The target is a MaoC family dehydratase from a Chloroflexota bacterium.

Target sequence: MVDPAHKGKTFDPITYTFDRNKRDEFLIAIGESSPAYLQEGAPLPPTIITVVSFWGGEGLESALQQIGVDIWSVLHAEQEYEFHEPFYVGDTITGRTHVADIYERKGRSGELTFVIFETAFANQHGSPVVTGRSTIVVRGG

Starting minibinder: MRLDFSKGRPRLRVRLLSVRRRRDRVIGRFRVTVTYASGEVVTATATAVVPVDEDDEAEARVFFPPSVLIRLRGRSLSLLPR

A model of the two together, with the target as the first chain:
Amino acid sequence: MVDPAHKGKTFDPITYTFDRNKRDEFLIAIGESSPAYLQEGAPLPPTIITVVSFWGGEGLESALQQIGVDIWSVLHAEQEYEFHEPFYVGDTITGRTHVADIYERKGRSGELTFVIFETAFANQHGSPVVTGRSTIVVRGG
Amino acid sequence: MRLDFSKGRPRLRVRLLSVRRRRDRVIGRFRVTVTYASGEVVTATATAVVPVDEDDEAEARVFFPPSVLIRLRGRSLSLLPR
Repeated sequence: MVDPAHKGKTFDPITYTFDRNKRDEFLIAIGESSPAYLQEGAPLPPTIITVVSFWGGEGLESALQQIGVDIWSVLHAEQEYEFHEPFYVGDTITGRTHVADIYERKGRSGELTFVIFETAFANQHGSPVVTGRSTIVVRGG
Repeated sequence: MRLDFSKGRPRLRVRLLSVRRRRDRVIGRFRVTVTYASGEVVTATATAVVPVDEDDEAEARVFFPPSVLIRLRGRSLSLLPR
């Protein structure tokens, strides 16, 4: 059972500076052939933000451990992103995650606990570029 | 898949549909939904393939892998396996 007192808990920020090499690797990996992303001054493909997510390194596993979630108890997961502004090669993006909510619902197989993580992504000037929201559903216990 | 900011601020949602282990890899399937401020909604499925060494915990790491978005494609939203 996840302790609802973890609501509001913050985690160490994750920071990443984007360069052309990472852009090129990402474009190849997603099969993007359009030259538009290669033009001078072009924005980065927005989904590259996943590089900064708490998925990077041991961020998610550490976050789950800190709130007492056994990763094997996770039944369902969802990730949402809201894109506010474009960002570019040379930008340094910082993601700051907190536990936005913890609540329970009665499921067919017993109680389910919902944990909502929210990440604010901002550039080096403090301007918000993306808001991320991760929903994790776990078995009671 | 390419997000079009000219249609208003987009919202991207990635939902895990299933996870399956095959020998030395874990395969996750995802539903990807883009919703624009205009009300336009675009939906596709995506597949992520994550190599595993011998650690059963690799299945849990599939839930939000960066690779799920690596397999997304431009405007067609038809996803191609690697």

The structures and changes in binding described here are all predictions, and none has been measured.

The first step, F5D+R13M, is expected to hurt, and the binder can no longer be placed reliably on the target. In the starting design, F5 sits in a loop against the target's P46 and F83, while R13, on the binder's first strand, forms salt bridges with the target's E78 and E80. Putting a charge beside nonpolar residues and removing one beside acids could both be costly. The starting design remains the reference, the best so far and the base for the next step.

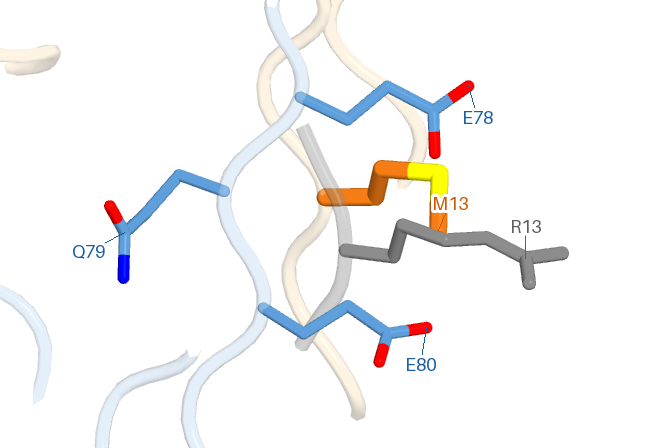
R13M, with the old side chain in gray, the new one in orange and the target's E78, Q79 and E80 in blue. Here and below, any dashes link polar atoms that lie close in one sampled model; some don't hold up in repeat predictions, and the text doesn't count them.

A58R+R73E brings a large predicted gain and becomes the reference. A58, in the binder's helix, only grazes the target's W72, whereas arginine lies against it, a pairing that suits a long cationic side chain and an aromatic ring. Binder loop position 73 has no lasting target contact before or after. The binder also shifts its pose, so the gain cannot be assigned to the tryptophan contact alone.

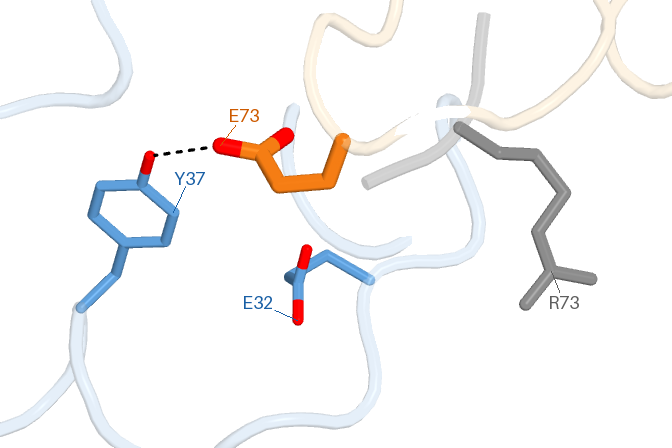
R73E near the target's E32 and Y37, with the old binder laid onto the new pose.

With F64I+P66T, predicted affinity is about the same, and the reference stays. In the binder's helix, F64 rests against the target's H76 and Q79 and makes a backbone hydrogen bond to H76. Isoleucine gives all this up, and threonine at 66 has a looser hold on the target's W55 than proline does. New contacts from the binder's R61, V62 and E73 to the target's W72, L75 and I30, respectively, may compensate.

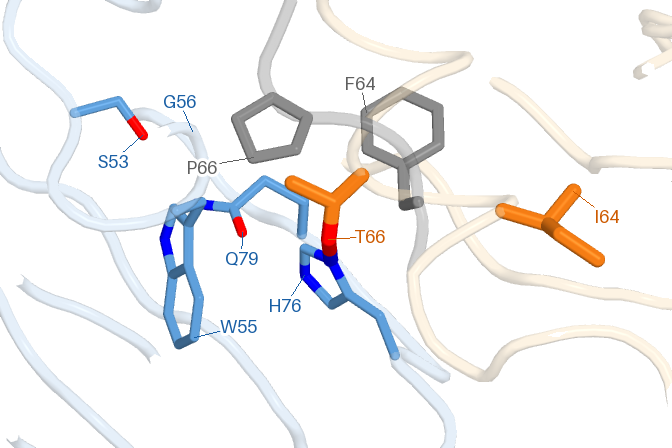
F64I and P66T with the target's S53, W55, G56, H76 and Q79.

R13D+F63G produces a large predicted loss, leaves no dependable pose and is dropped. Aspartate puts a negative charge where R13 pairs with the target's E78 and E80, so repulsion is a plausible cause. The binder's F63 only brushes the target's V74 and H76, but glycine there could also loosen the helix.

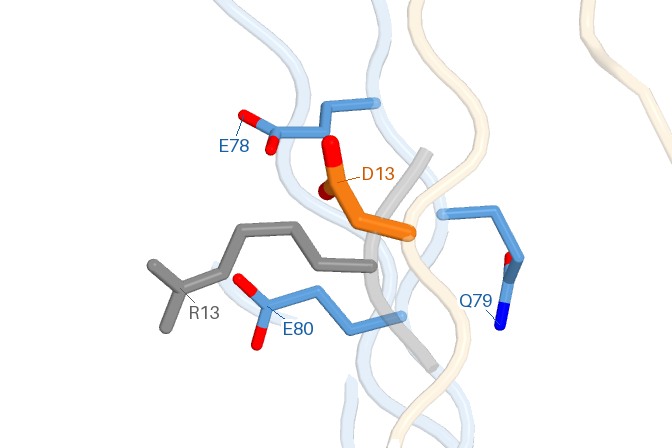
R13D beside the target's E78, Q79 and E80.

Under R11E+L12Y+F63Y+F64D, the modelled interface deteriorates sharply and the binder's position becomes uncertain, so none of these is kept. R11E reverses a charge that forms salt bridges with the target's E80 and E82. L12, whose backbone pairs with the target's Y81 and whose side chain lies against Y81 and F83, becomes bulkier. In the helix, the lightly engaged F63 gains a hydroxyl, and an acid replaces the ring beside the target's H76 and Q79. Several of these could do harm.

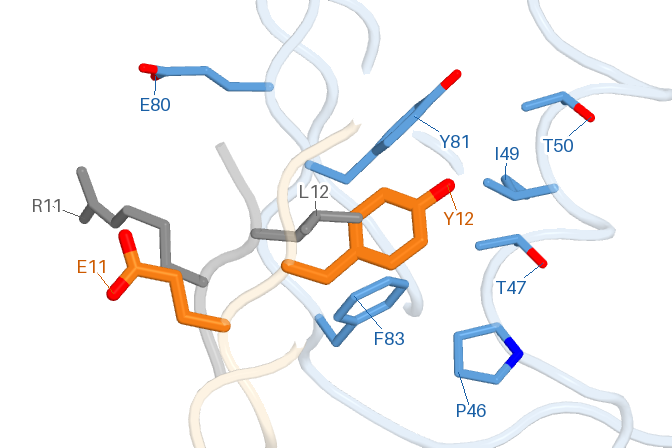
L12Y and R11E with the target's P46, T47, I49, T50, E80, Y81 and F83.

V62L+E73Y makes little predicted difference and is set aside. Tyrosine gives binder position 73 contacts with the target's T47, T50 and Y81, but leucine trades V62's firm contact with the target's I71 and W72 for a glancing one with I71 and V74. Elsewhere, the binder's I70 reaches the target's F26 and its L79 reaches Y37 and P46, while its L3 leaves P46. The gains and losses appear to cancel.

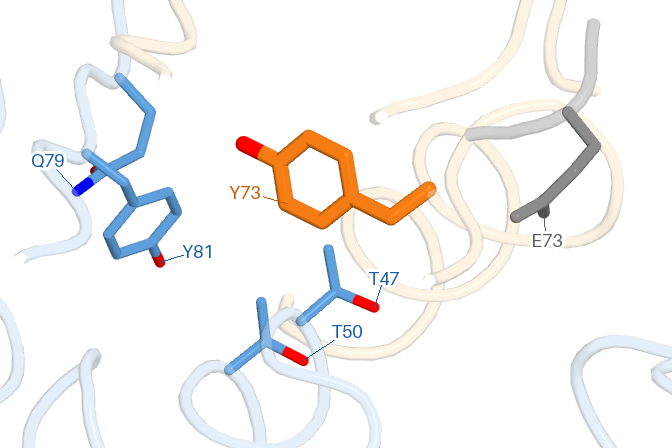
E73Y with the target's T47, T50, Q79 and Y81, the old binder overlaid on the new pose.

F64L+L72I also leaves predicted affinity level, and the reference stands. Leucine at 64 preserves the backbone hydrogen bond and contact with the target's H76, exchanging Q79 for E78, so an aromatic ring seems unnecessary here. Binder position 72 stays off the target. Added contacts from the binder's L69, I70 and E73 yield no net benefit.

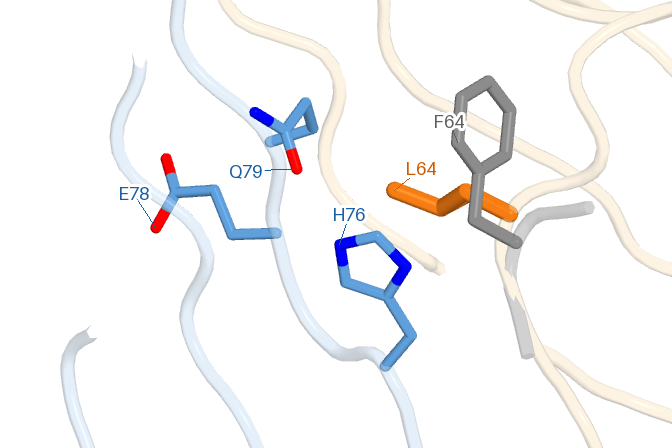
F64L next to the target's H76, E78 and Q79.

R9N+R13E+L16D+E73Y is expected to hurt badly, gives no trustworthy pose and is discarded. The binder's R9 normally lies along the target's H84 and hydrogen bonds to its backbone. R13E sets an acid against the target's E78 and E80, and L16D puts another where leucine covers the target's L75 and A77 and pairs with A77's backbone. These two acids are the likeliest culprits, given that E73Y was tolerated alongside V62L.

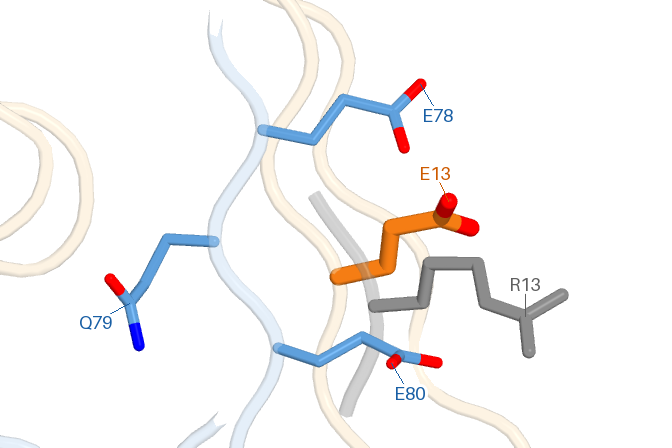
R13E facing the target's E78, Q79 and E80.

The modelled interface improves with F5W+R75P, which becomes the reference. F5 at this stage contacts only the target's F83, while the larger tryptophan spreads across F83, H84, E85 and P86. In another binder loop, proline replaces an arginine that skims the target's I30 and settles against G31. The binder's L69 also picks up the target's T50, and its I70 picks up F26 and I30. Broader nonpolar contact is a reasonable explanation, though the two changes share the credit.

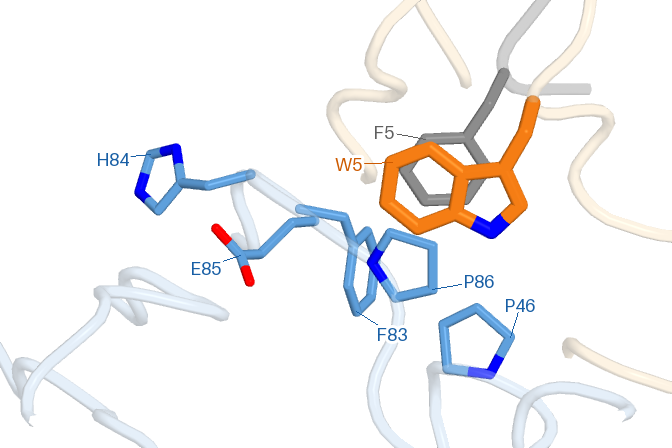
F5W with the target's P46, F83, H84, E85 and P86.

R11K+F63A has no clear effect on predicted binding and is not retained. Lysine still lies against the target's E80 and E82, but keeps only the salt bridge to E80. Alanine at 63 fits against the target's H76, which phenylalanine hardly reaches. Another positive residue evidently serves at 11, and 63 can manage without a large side chain.

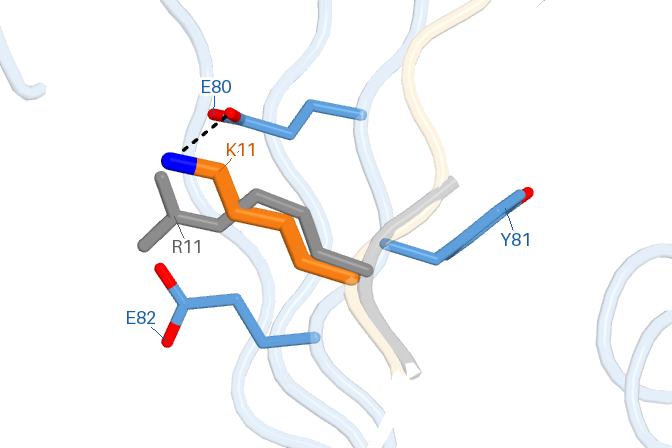
R11K alongside the target's E80, Y81 and E82.

Predicted affinity holds steady through R9K+R15K+L72M+L79Y, and the reference is unchanged. K9 stays against the target's H84 without arginine's hydrogen bond, and K15 loses the salt bridge to the target's E78, only brushing it and A77. Binder positions 72 and 79 make no sustained target contact in either form. The two lost polar interactions appear dispensable in this combination.

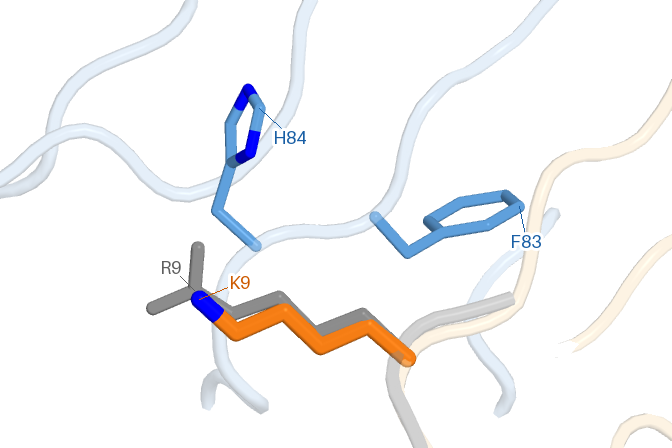
R9K beside the target's F83 and H84.

F64L+P66G is predicted to be roughly neutral and goes no further. In the current reference, F64 touches the target's W55 and the stretch from H76 to Q79. Leucine loses all of that, and glycine keeps only a trace of P66's contact with W55. The contacts do not explain why this costs so little.

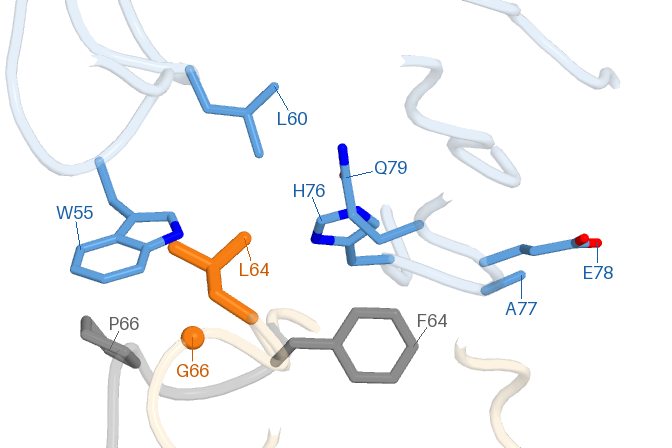
F64L and P66G with the target's W55, L60, H76, A77, E78 and Q79.

S38T+P66T barely moves predicted affinity, so the reference stays. The binder's loop position 38 is out of contact with the target either way. At 66, threonine gives up proline's contact with the target's W55 for a faint one with T50, again suggesting that little depends on this proline.

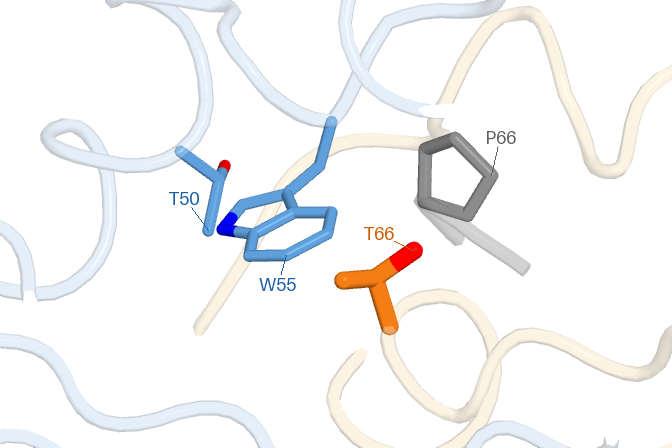
P66T near the target's T50 and W55.

For R13N+F63M, the prediction is again essentially unchanged, and neither is adopted. Asparagine replaces R13's salt bridge to the target's E78 with hydrogen bonds to E78 and E80. The flexible methionine goes beyond F63's light touch on the target's H76 to nestle against L60, V74 and H76. Position 13 may therefore need a hydrogen bond donor more than a positive charge, although methionine could be masking a cost.

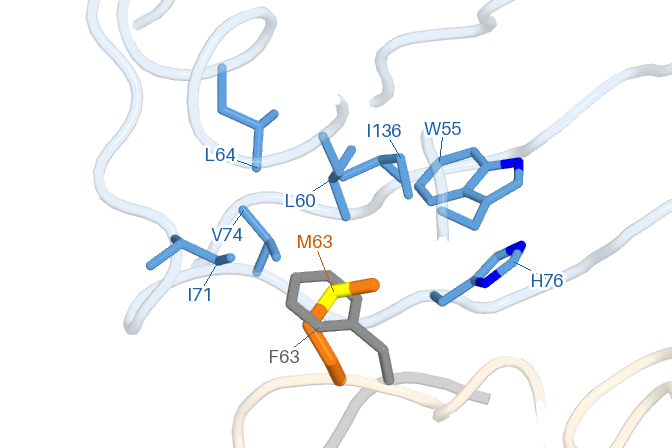
F63M among the target's W55, L60, L64, I71, V74, H76 and I136.

P65M+I70Q+S76Q+L80T is expected to help and becomes the reference. P65 has no stable target contact, but methionine stretches along the target's H76, E78 and Q79, and removing a proline may also suit the helix. Glutamine at 70 moves to the target's T50, away from isoleucine's partners F26, A29 and I30. The binder's new Q76 reaches the target's I30 and G31, while its position 80 stays clear.

Nearby, the binder's E59 meets the target's W72, and its R61 contacts L75 and forms a backbone hydrogen bond with H76. The binder's R2 loses a salt bridge to the target's E32, and its L69 leaves T50. A better seated helix may explain the gain, but no single change is isolated.

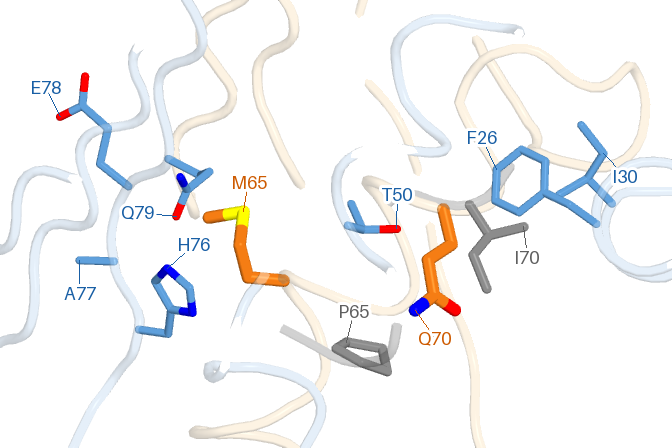
I70Q and P65M with the target's F26, I30, T50, H76, A77, E78 and Q79.

L16I+R71W gives neither a predicted gain nor a loss and is not carried forward. Isoleucine reproduces L16's contacts with the target's L75 and A77, including the backbone pairing. Tryptophan leans more firmly on the target's I30 than arginine does, and the binder's P66 regains W55, without any evident reward.

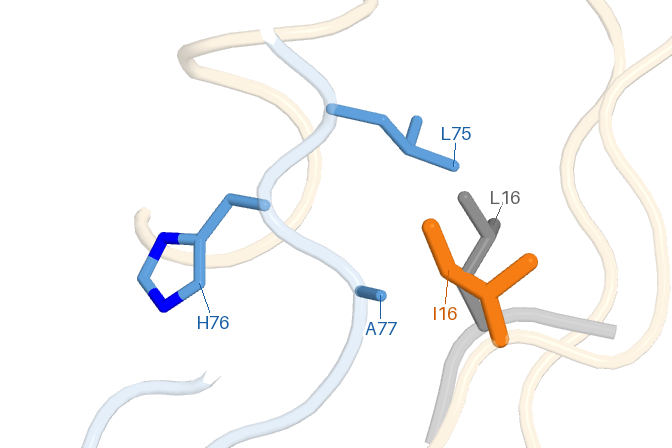
L16I against the target's L75, H76 and A77.

Predicted affinity is higher with E59F+P66T, the new reference. Both residues at binder position 59 contact the target's W72, but phenylalanine offers a nonpolar ring in place of a charge. T66 only skims the target's T50 and W55, as proline skims W55 and H76. The binder's M65 adds the target's A77, its Q70 adds F26, and its L69 makes a backbone hydrogen bond to T47, while its R2, L72 and E73 each lose contact elsewhere. Since P66T appeared in earlier neutral steps, F59 is the likelier contributor, though it is not tested alone.

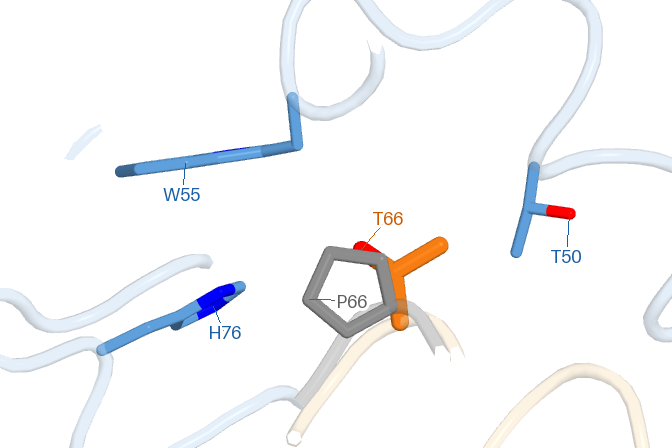
P66T with the target's T50, W55 and H76.

F59A+E73V causes a large predicted loss and is rejected. Alanine still touches the target's W72 but has much less surface to offer, and valine loses E73's contact and hydrogen bond with the target's Y37. The helix also loses its hold at R61, V62 and L69, which had backbone hydrogen bonds or contact with the target's H76, V74 and T47, respectively. Either change could have unsettled it.

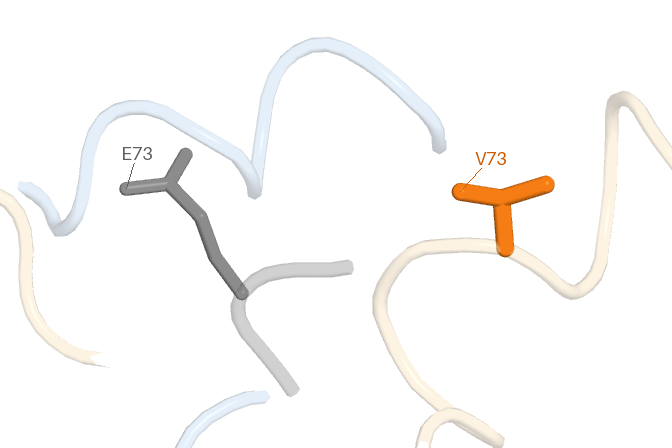
E73V, with the old binder laid onto the new pose and no target residue close enough to draw.

The best design overall is the reference reached with E59F+P66T. It carries F5W+A58R+E59F+P65M+P66T+I70Q+R73E+R75P+S76Q+L80T, has a confidently modelled interface, and is predicted to bind far better than the start.

Final sequence: MRLDWSKGRPRLRVRLLSVRRRRDRVIGRFRVTVTYASGEVVTATATAVVPVDEDDERFARVFFMTSVLQRLEGPQLSLTPR

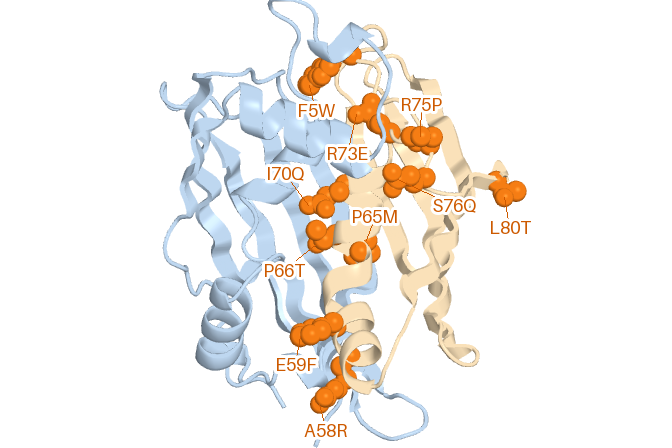
The whole final complex, with the target pale blue, the binder pale orange and side chains that differ from the start as orange spheres.

Against this target, the predictions favor a binder strand whose positions 10, 12, 14 and 16 pair through their backbones with the target's F83, Y81, Q79 and A77. Its side chains should match the target's alternating pattern: leucine at 12 for Y81 and F83, leucine or isoleucine at 16 for L75 and A77, and positive residues at 11 and 13 for the acidic E78, E80 and E82, with asparagine a possible substitute at 13. Just before the strand, tryptophan at 5 covers the target's F83 to P86.

On the binder's helix, they favor arginine at 58 and phenylalanine at 59 against the target's W72, methionine at 65 along H76 to Q79, and L69 and Q70 around T50. In the following binder loop, E73 hydrogen bonds to the target's Y37 and P75 rests on G31. Binder positions 63, 64 and 66 tolerate several substitutions.

The main things to avoid are acids at binder positions 11 and 13, charges at the nonpolar positions 5 and 16, and stripping back 59 and 73 together. Each appears only in combined changes, so these warnings are inferences from the predicted losses.